# Fitting a minibinder to a receiver domain, swap by swap

How does a small protein grip a surface where greasy and charged groups lie side by side? The site considered here, on a response regulator receiver domain-containing protein from Rhodobacterales, is mostly helical and mixes tryptophan and aliphatic side chains with aspartate and arginine. Covering nonpolar groups generally pays, while stripping water from a charge is costly unless it finds a partner.

The target sequence is: MKALIVEDDPHLSFTWKETLEDTGFECFCVSSTKEATACALRARYDLYVLDLFVEDGNTVSLSDWIAIRHPGASILMVTGSGMFAQGDHTQVASGVSWLLRKPINVSDLAAVAEYLAGRSGREVSQHPA

The starting minibinder, 63 residues long, is: MTRDEAEVAALDLLIKARNGEMGPEDFRYFDEALQFVPEEQRERYMRVLARAYNRGQEAKRNQ

Here is the predicted structure of the unmutated complex.
């Protein structure tokens, strides 16, 4: 399973990468929405881990775009802000699967990622008649 | 315009809308880009644009 991590803090990016690799993901890290877009055009990822704010802005529109471009992918968003209601990932974007608040406990990150990876296999496919 | 170019353009315009920066030329460009994305995705792009635009206008009012 592949994960794309979008985080411009290299210490967080490294910690999240090691955590998810220990869980069994092949992880790729980028620091901007533009880099993330390029990666998502070239490849499919089962999990997207998006820090809400990165060096070139916020990732809300990116998350909506990923949900359209890759409709089976799970999107985990991470925020240091309390601007969103507790547990209501739908206020962020319709495609966000889970919202975590910083500081992130690495065992919570691993548990949520593993849960979401199981859900990615439940995407409903439709065949034209 | 290629599908990839249209999808990048659509994302750039969603970002612009959410920032409250979208003007009339941007709406025309969005409509143009949507001609090159898969037809089954066009309504989803339009719904996401509407939400991004409304959020951008709300943010401007709260400055």
């Amino acid at each position: 399973m592949k994960a794309l991590i979008v985080e411009d803090d290299p210490h967080l990016s490294f910690t999240w990468k090691e955590t998810l690799e220990d869980t069994g993901f092949e992880c790729f890290c980028v620091s901007s929405t533009k880099e993330a877009t390029a990666c998502a055009l070239r490849a499919r990822y089962d999990l997207y881990v998006l820090d809400l704010f990165v060096e070139d802005g916020n990732t809300v529109s990116l998350s909506d775009w990923i949900a359209i471009r890759h409709p089976g992918a799970s999107i985990l968003m991470v925020t240091g802000s309390g601007m969103f209601a507790q547990g209501d990932h739908t206020q962020v974007a319709s495609g966000v699967s889970w919202l975590l608040r910083k500081p992130i406990n690495v065992s919570d990150l691993a548990a949520v990622a593993e849960y979401l990876a199981g859900r990615s296999g439940r995407e409903v496919s439709q065949h034209p008649a | 315009m290629t599908r990839d170019e249209a999808e990048v353009a659509a994302l750039d315009l969603l970002i612009k809308a959410r920032n409250g920066e979208m003007g009339p030329e941007d709406f025309r460009y969005f409509d143009e880009a949507l001609q090159f994305v898969p037809e089954e995705q066009r309504e989803r792009y339009m719904r996401v644009l509407a939400r991004a635009y409304n959020r951008g206008q709300e943010a401007k009012r709260n400055q």

The binder faces the target with helices 1 and 3. Each design makes one or more swaps in the parent sequence, meaning the best sequence so far. Every structure and outcome here reflects how a computational model sees the interface, and none comes from an experiment.

## 1. Asp12Pro

Binder Asp12 sits in helix 1 and has no lasting contact with the target. With Asp12Pro, the binder is predicted to hold the target less firmly.

The variant has no reliable placement, and the swap is dropped. Proline lacks the amide hydrogen that a helix needs, so it probably distorts helix 1.

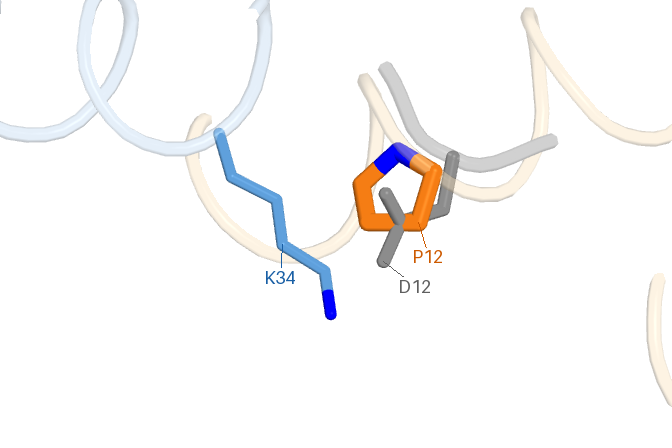
Asp12Pro near target Lys34, with the old side chain gray, the new one orange and the target's residues blue. These views use one predicted model apiece and draw its polar contacts as dashes; a bond that most other predictions lack is treated as absent in the text.

## 2. Leu14Phe, Gln41Lys and Arg55Ala

Binder Leu14, in helix 1, makes a backbone hydrogen bond to target Ser61. In helix 3, Gln41 rests against target Ile68 and hydrogen-bonds to its backbone, while Arg55 grazes target Gln91. Introduced into this binder, the three swaps are a predicted improvement for binding.

Phe14 keeps the backbone bond and adds contact with target Trp65 and Ile68. Lys41 does what glutamine did, and Ala55 has no regular partner. The aromatic ring plausibly helps by covering more nonpolar surface, although its contribution is not isolated. All three swaps enter the parent sequence.

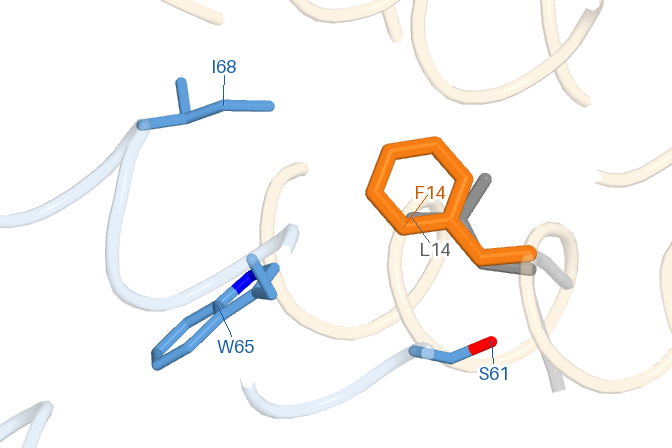
Leu14Phe with target Ser61, Trp65 and Ile68.

## 3. Glu7Leu and Arg51Asn

Binder Glu7, in helix 1, lies against target Trp65, makes a backbone hydrogen bond to it and forms a salt bridge with target Arg69. Arg51, in helix 3, only brushes target Asp64 and Ser94. Benchmarked against the parent sequence, this variant ranks far lower for predicted binding.

No dependable binding arrangement emerges, and neither swap is kept. Leucine cannot pair with arginine's charge, a likely cost, though Arg51Asn may also contribute.

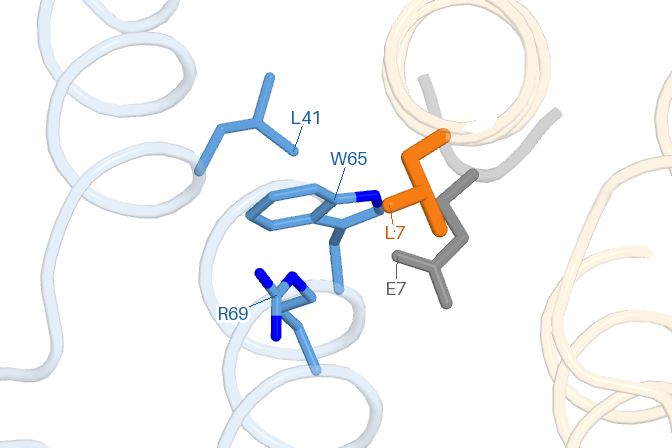
Glu7Leu with target Leu41, Trp65 and Arg69.

## 4. Glu7Ser, Ile15Val and Asn19Lys

These swaps all fall in binder helix 1, where Glu7 engages target Trp65 and Arg69, Ile15 skims target Ser61, and Asn19 has no consistent contact. With all three, the binder is expected to hold the target far less firmly.

Its position becomes uncertain, and the parent sequence stands. Serine is short and neutral, so it probably gives up both the salt bridge and some cover for the tryptophan. The other swaps cannot be judged separately.

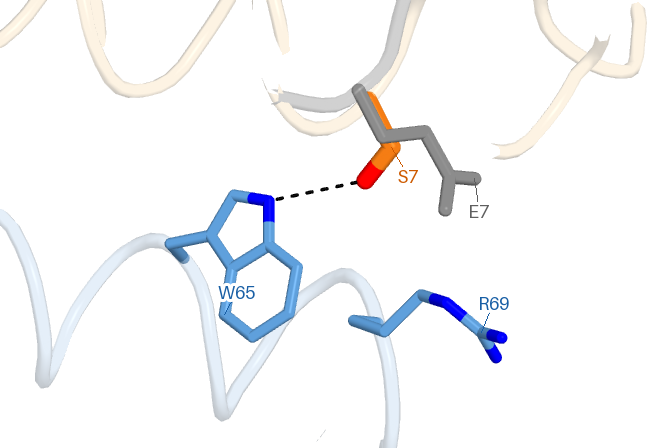
Glu7Ser with target Trp65 and Arg69.

## 5. Pro24Glu

Binder Pro24 lies in helix 2, without sustained target contact. Introduced on its own, Pro24Glu is an improvement for computed binding.

Glu24 does not engage the target either, so contacts do not explain the gain. An effect on the binder's fold or overall charge is possible. The swap is carried forward.

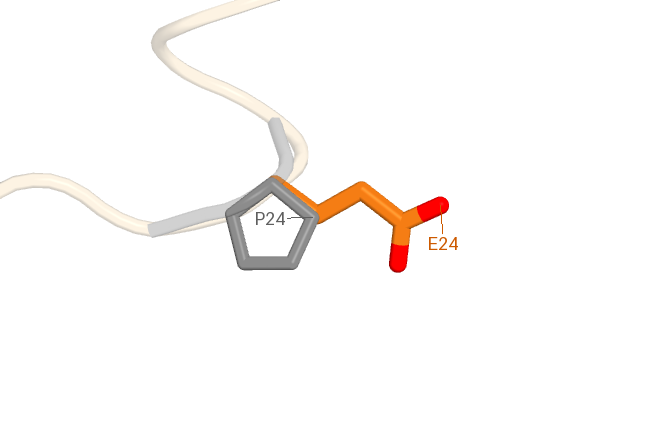
Pro24Glu, with no target residue near enough to be drawn.

## 6. Asp4Glu and Lys41Ser

Binder Asp4, in helix 1, touches target Leu41 and forms a salt bridge with target Arg69. Binder Lys41 meets both the side chain and backbone of target Ile68. Set against the parent sequence, the double variant ranks lower for modelled binding.

Glu4 still touches target Leu41 but loses the salt bridge, and Ser41 scarcely reaches target Ile68. Binder Glu7 gains nonpolar contact with target Arg69, apparently too little to compensate. Side-chain length may matter at both positions, since even a swap that preserves charge can misplace it. Both are discarded.

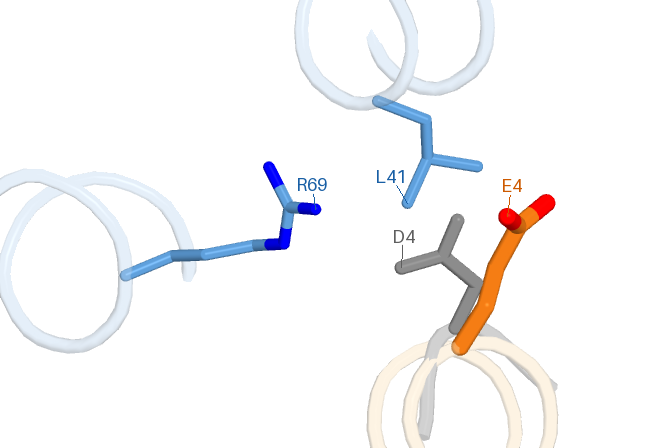
Asp4Glu with target Leu41 and Arg69.

## 7. Glu7Tyr and Ile15Leu

Binder Glu7 spans target Trp65 and Arg69, whereas Ile15 makes only glancing contact with target Ser61. With tyrosine and leucine in their places, the modelled binder holds the target far less firmly.

It cannot be placed with confidence, so the parent sequence stays. Tyrosine can stack with tryptophan or arginine in principle, but its bulk and missing charge may suit this spot poorly. Ile15Leu could add to the loss.

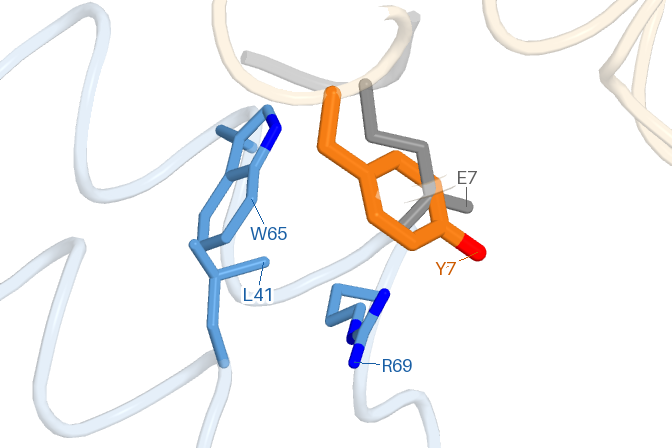
Glu7Tyr, overlaid on the parent's pose, with target Leu41, Trp65 and Arg69.

## 8. Asp4His, Leu11Ala and Val48Leu

Binder Asp4 contacts target Leu41 and Arg69. Leu11, in helix 1, nestles among target Thr37, Ser61, Leu62 and Trp65, and Val48, in helix 3, leans on target Asp64 and Ile68. Together, the swaps are a large predicted setback for binding.

The complex is poorly defined, and none is retained. Alanine could leave a cavity, histidine removes a negative charge, and the larger leucine could crowd its neighbours. Any of these might be responsible.

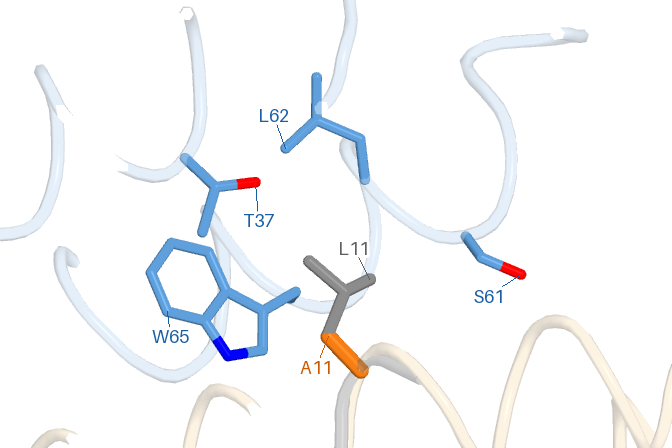
Leu11Ala, overlaid on the parent's pose, with target Thr37, Ser61, Leu62 and Trp65.

## 9. Tyr45Ile

Binder Tyr45, in helix 3, lies against target Ile68. Compared with the parent sequence, the Tyr45Ile variant ranks far lower for predicted binding.

No trustworthy bound structure results, and tyrosine stays. This lone swap suggests that being hydrophobic is not enough here. Isoleucine probably lacks the reach and flat face needed to cover the target or brace the binder's own helices.

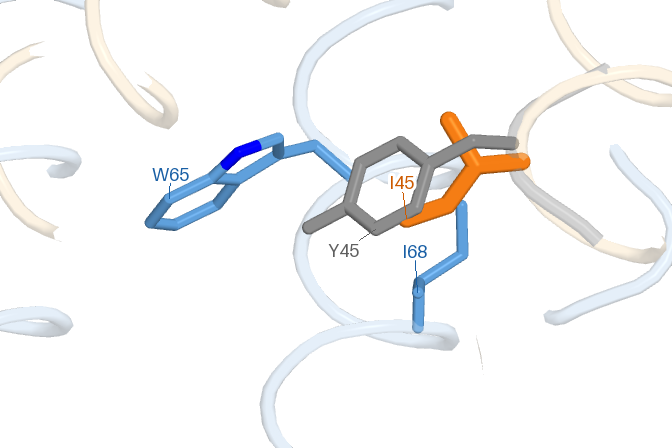
Tyr45Ile, overlaid on the parent's pose, with target Trp65 and Ile68.

## 10. Ile15Val and Met46Arg

Binder Ile15 skims target Ser61, and Met46, in helix 3, has no lasting target contact. With Ile15Val and Met46Arg, the binder is predicted to hold the target far more firmly.

Val15 still only skims that serine, and Arg46 finds no regular partner, so the contacts leave this gain unexplained. Neither swap can take sole credit. Both join the parent sequence, even though Ile15Val was also part of the much poorer design 4.

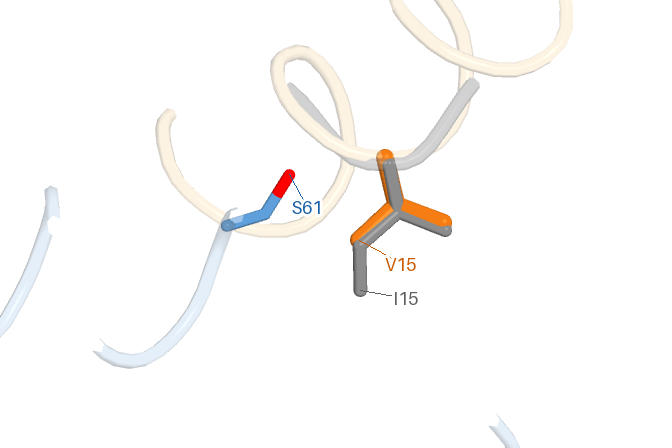
Ile15Val with target Ser61.

## 11. Leu11Lys, Val15Ile and Tyr45Leu

Binder Leu11 occupies the patch around target Leu62 and Trp65, Val15 grazes target Ser61, and Tyr45 meets target Ile68. Introduced into this binder, the swaps are a major setback for computed binding.

The docking is unreliable, and all are rejected. Lysine would bring charge into largely nonpolar surroundings, and position 45 again loses its ring. Restoring Ile15 may matter too.

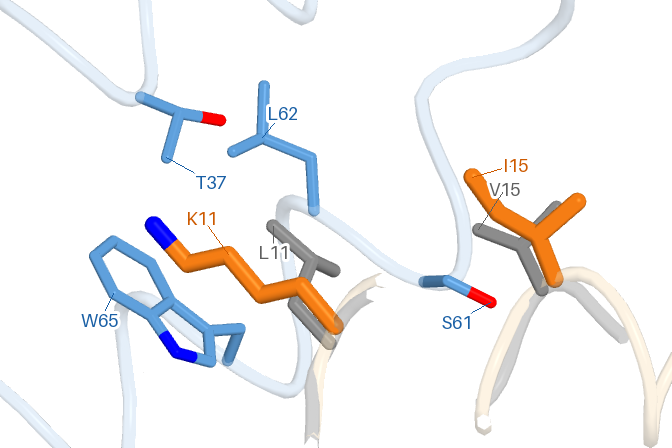
Leu11Lys and Val15Ile, overlaid on the parent's pose, with target Thr37, Ser61, Leu62 and Trp65.

## 12. Leu11Asn and Arg44Ala

Binder Leu11 covers the same patch, while Arg44, in helix 3, hydrogen-bonds to the backbone of target Ala67 and rests on target Ile68. Benchmarked against the parent sequence, this variant ranks far lower for expected binding.

Its contacts cannot be assigned reliably, and the parent sequence is unchanged. Asparagine is near leucine in size but polar, and alanine has no side-chain hydrogen bond donor, so both helices may lose their hold.

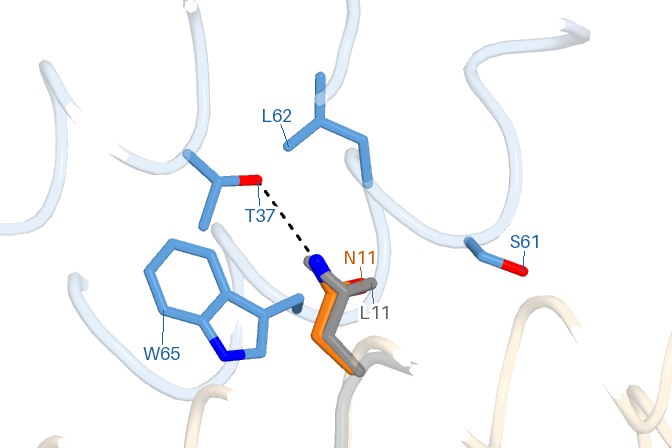
Leu11Asn with target Thr37, Ser61, Leu62 and Trp65.

## 13. Gln35Glu and Lys41Glu

Binder Gln35, in helix 2, has no consistent target contact. Lys41 lies along target Ile68 and now hydrogen-bonds to the backbone of target Ile68 and Arg69. With glutamate at both positions, the binder is predicted to grip less firmly.

Neither glutamate settles against the target. Lysine can donate hydrogen bonds to backbone carbonyls and a carboxylate cannot, which fits the similar loss with serine in design 6. Gln35Glu may also play a part, and neither swap is kept.

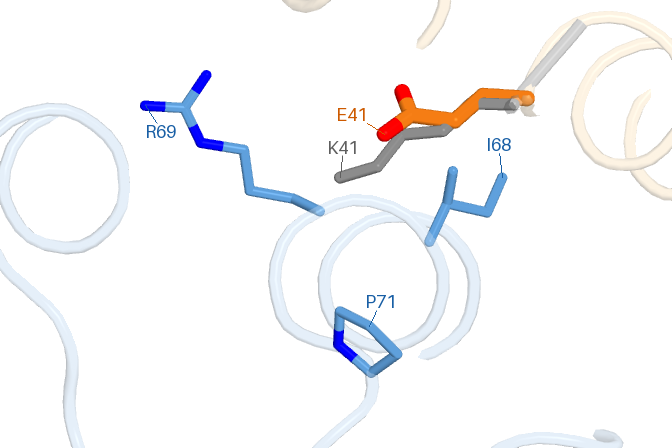
Lys41Glu with target Ile68, Arg69 and Pro71.

## 14. Leu11Ile and Phe14Asn

Binder Leu11 and Phe14 both touch target Trp65, with Phe14 also reaching target Ile68. Introduced together, these swaps are a large setback for modelled binding.

The binder finds no well-defined position, and both are dropped. Asparagine removes the aromatic surface, while isoleucine branches closer to the backbone than leucine and may fit differently despite its similar chemistry.

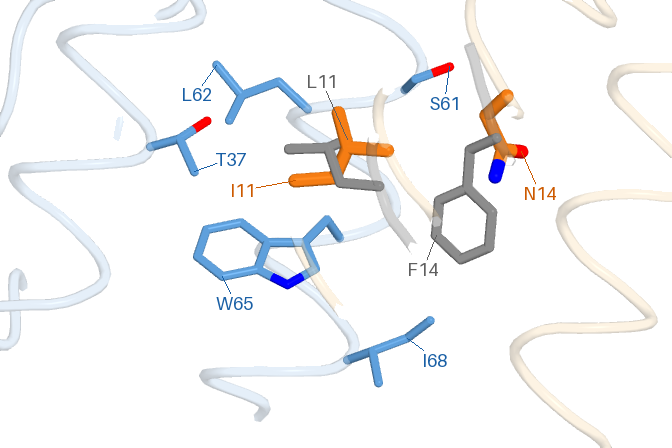
Leu11Ile and Phe14Asn with target Thr37, Ser61, Leu62, Trp65 and Ile68.

## 15. Glu7Arg and Phe14Val

Binder Glu7 pairs with target Arg69 and touches target Trp65, while Phe14 covers target Trp65 and Ile68. Next to the parent sequence, the variant ranks far lower for predicted binding.

No convincing complex appears, so the parent sequence remains. Arg7 would probably repel the target's arginine, and valine may be too small to replace the ring.

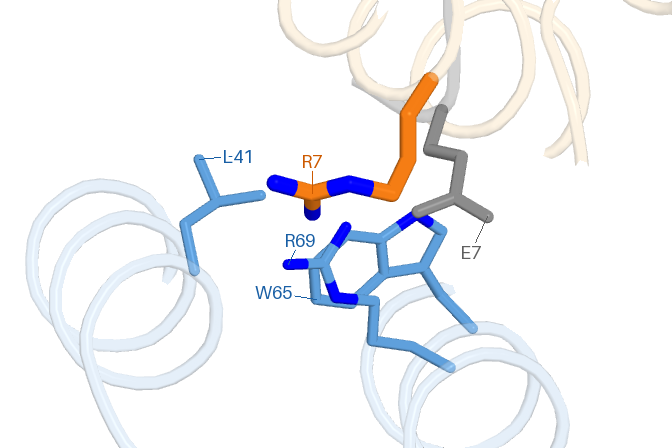
Glu7Arg, overlaid on the parent's pose, with target Leu41, Trp65 and Arg69.

## 16. Leu11Glu

Binder Leu11 sits among target Thr37, Ser61, Leu62 and Trp65. With Leu11Glu alone, the binder is expected to hold the target far less firmly.

The bound arrangement is uncertain, and leucine stays. Here the loss traces to position 11 itself, probably because burying a carboxylate without a countercharge is costly.

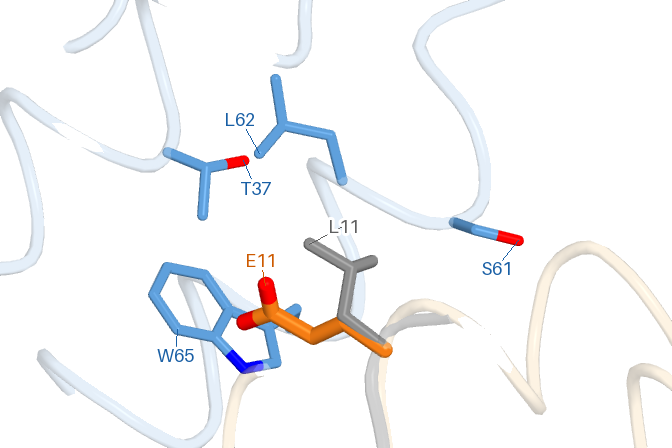
Leu11Glu, overlaid on the parent's pose, with target Thr37, Ser61, Leu62 and Trp65.

## The resulting binder

The best sequence overall is design 10: MTRDEAEVAALDLFVKARNGEMGEEDFRYFDEALQFVPEEKRERYRRVLARAYNAGQEAKRNQ

It carries Leu14Phe, Ile15Val, Pro24Glu, Gln41Lys, Met46Arg and Arg55Ala. Its predicted binding is far better than the start's, and its interface is modelled with confidence.

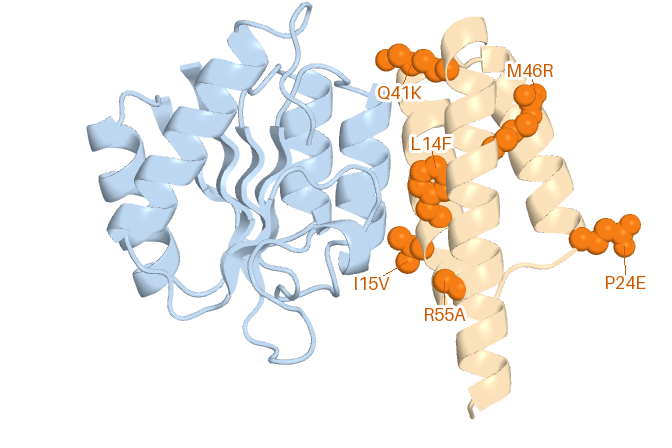
The final complex, with the target pale blue, the binder pale orange and side chains that differ from the start as orange spheres.

## What this target wants

On binder helix 1, the predictions favor leucine at 11 and an aromatic ring at 14 around target Trp65, with Asp4 and Glu7 answering target Arg69. Every replacement of Glu7 fares far worse, though always alongside other swaps.

On binder helix 3, they favor Tyr45 against target Ile68, with long hydrogen bond donors at 41 and 44 reaching the target backbone. The final model also places binder Val48 against target Asp64 and Ile68, Val8 against target Leu41, Arg18 in a salt bridge with target Asp64, and Arg51 in a hydrogen bond with target Ser94, although no design tests these individually. Binder Glu24 and the Val15 and Arg46 pair are worth keeping despite their unexplained benefit.

The clearest things to avoid in the binder are glutamate at 11, proline at 12 and isoleucine at 45, each tested alone. More tentatively, the predictions favor keeping the acid at 7 and the ring at 14, and avoiding small or polar residues at 11 and short or acidic ones at 41.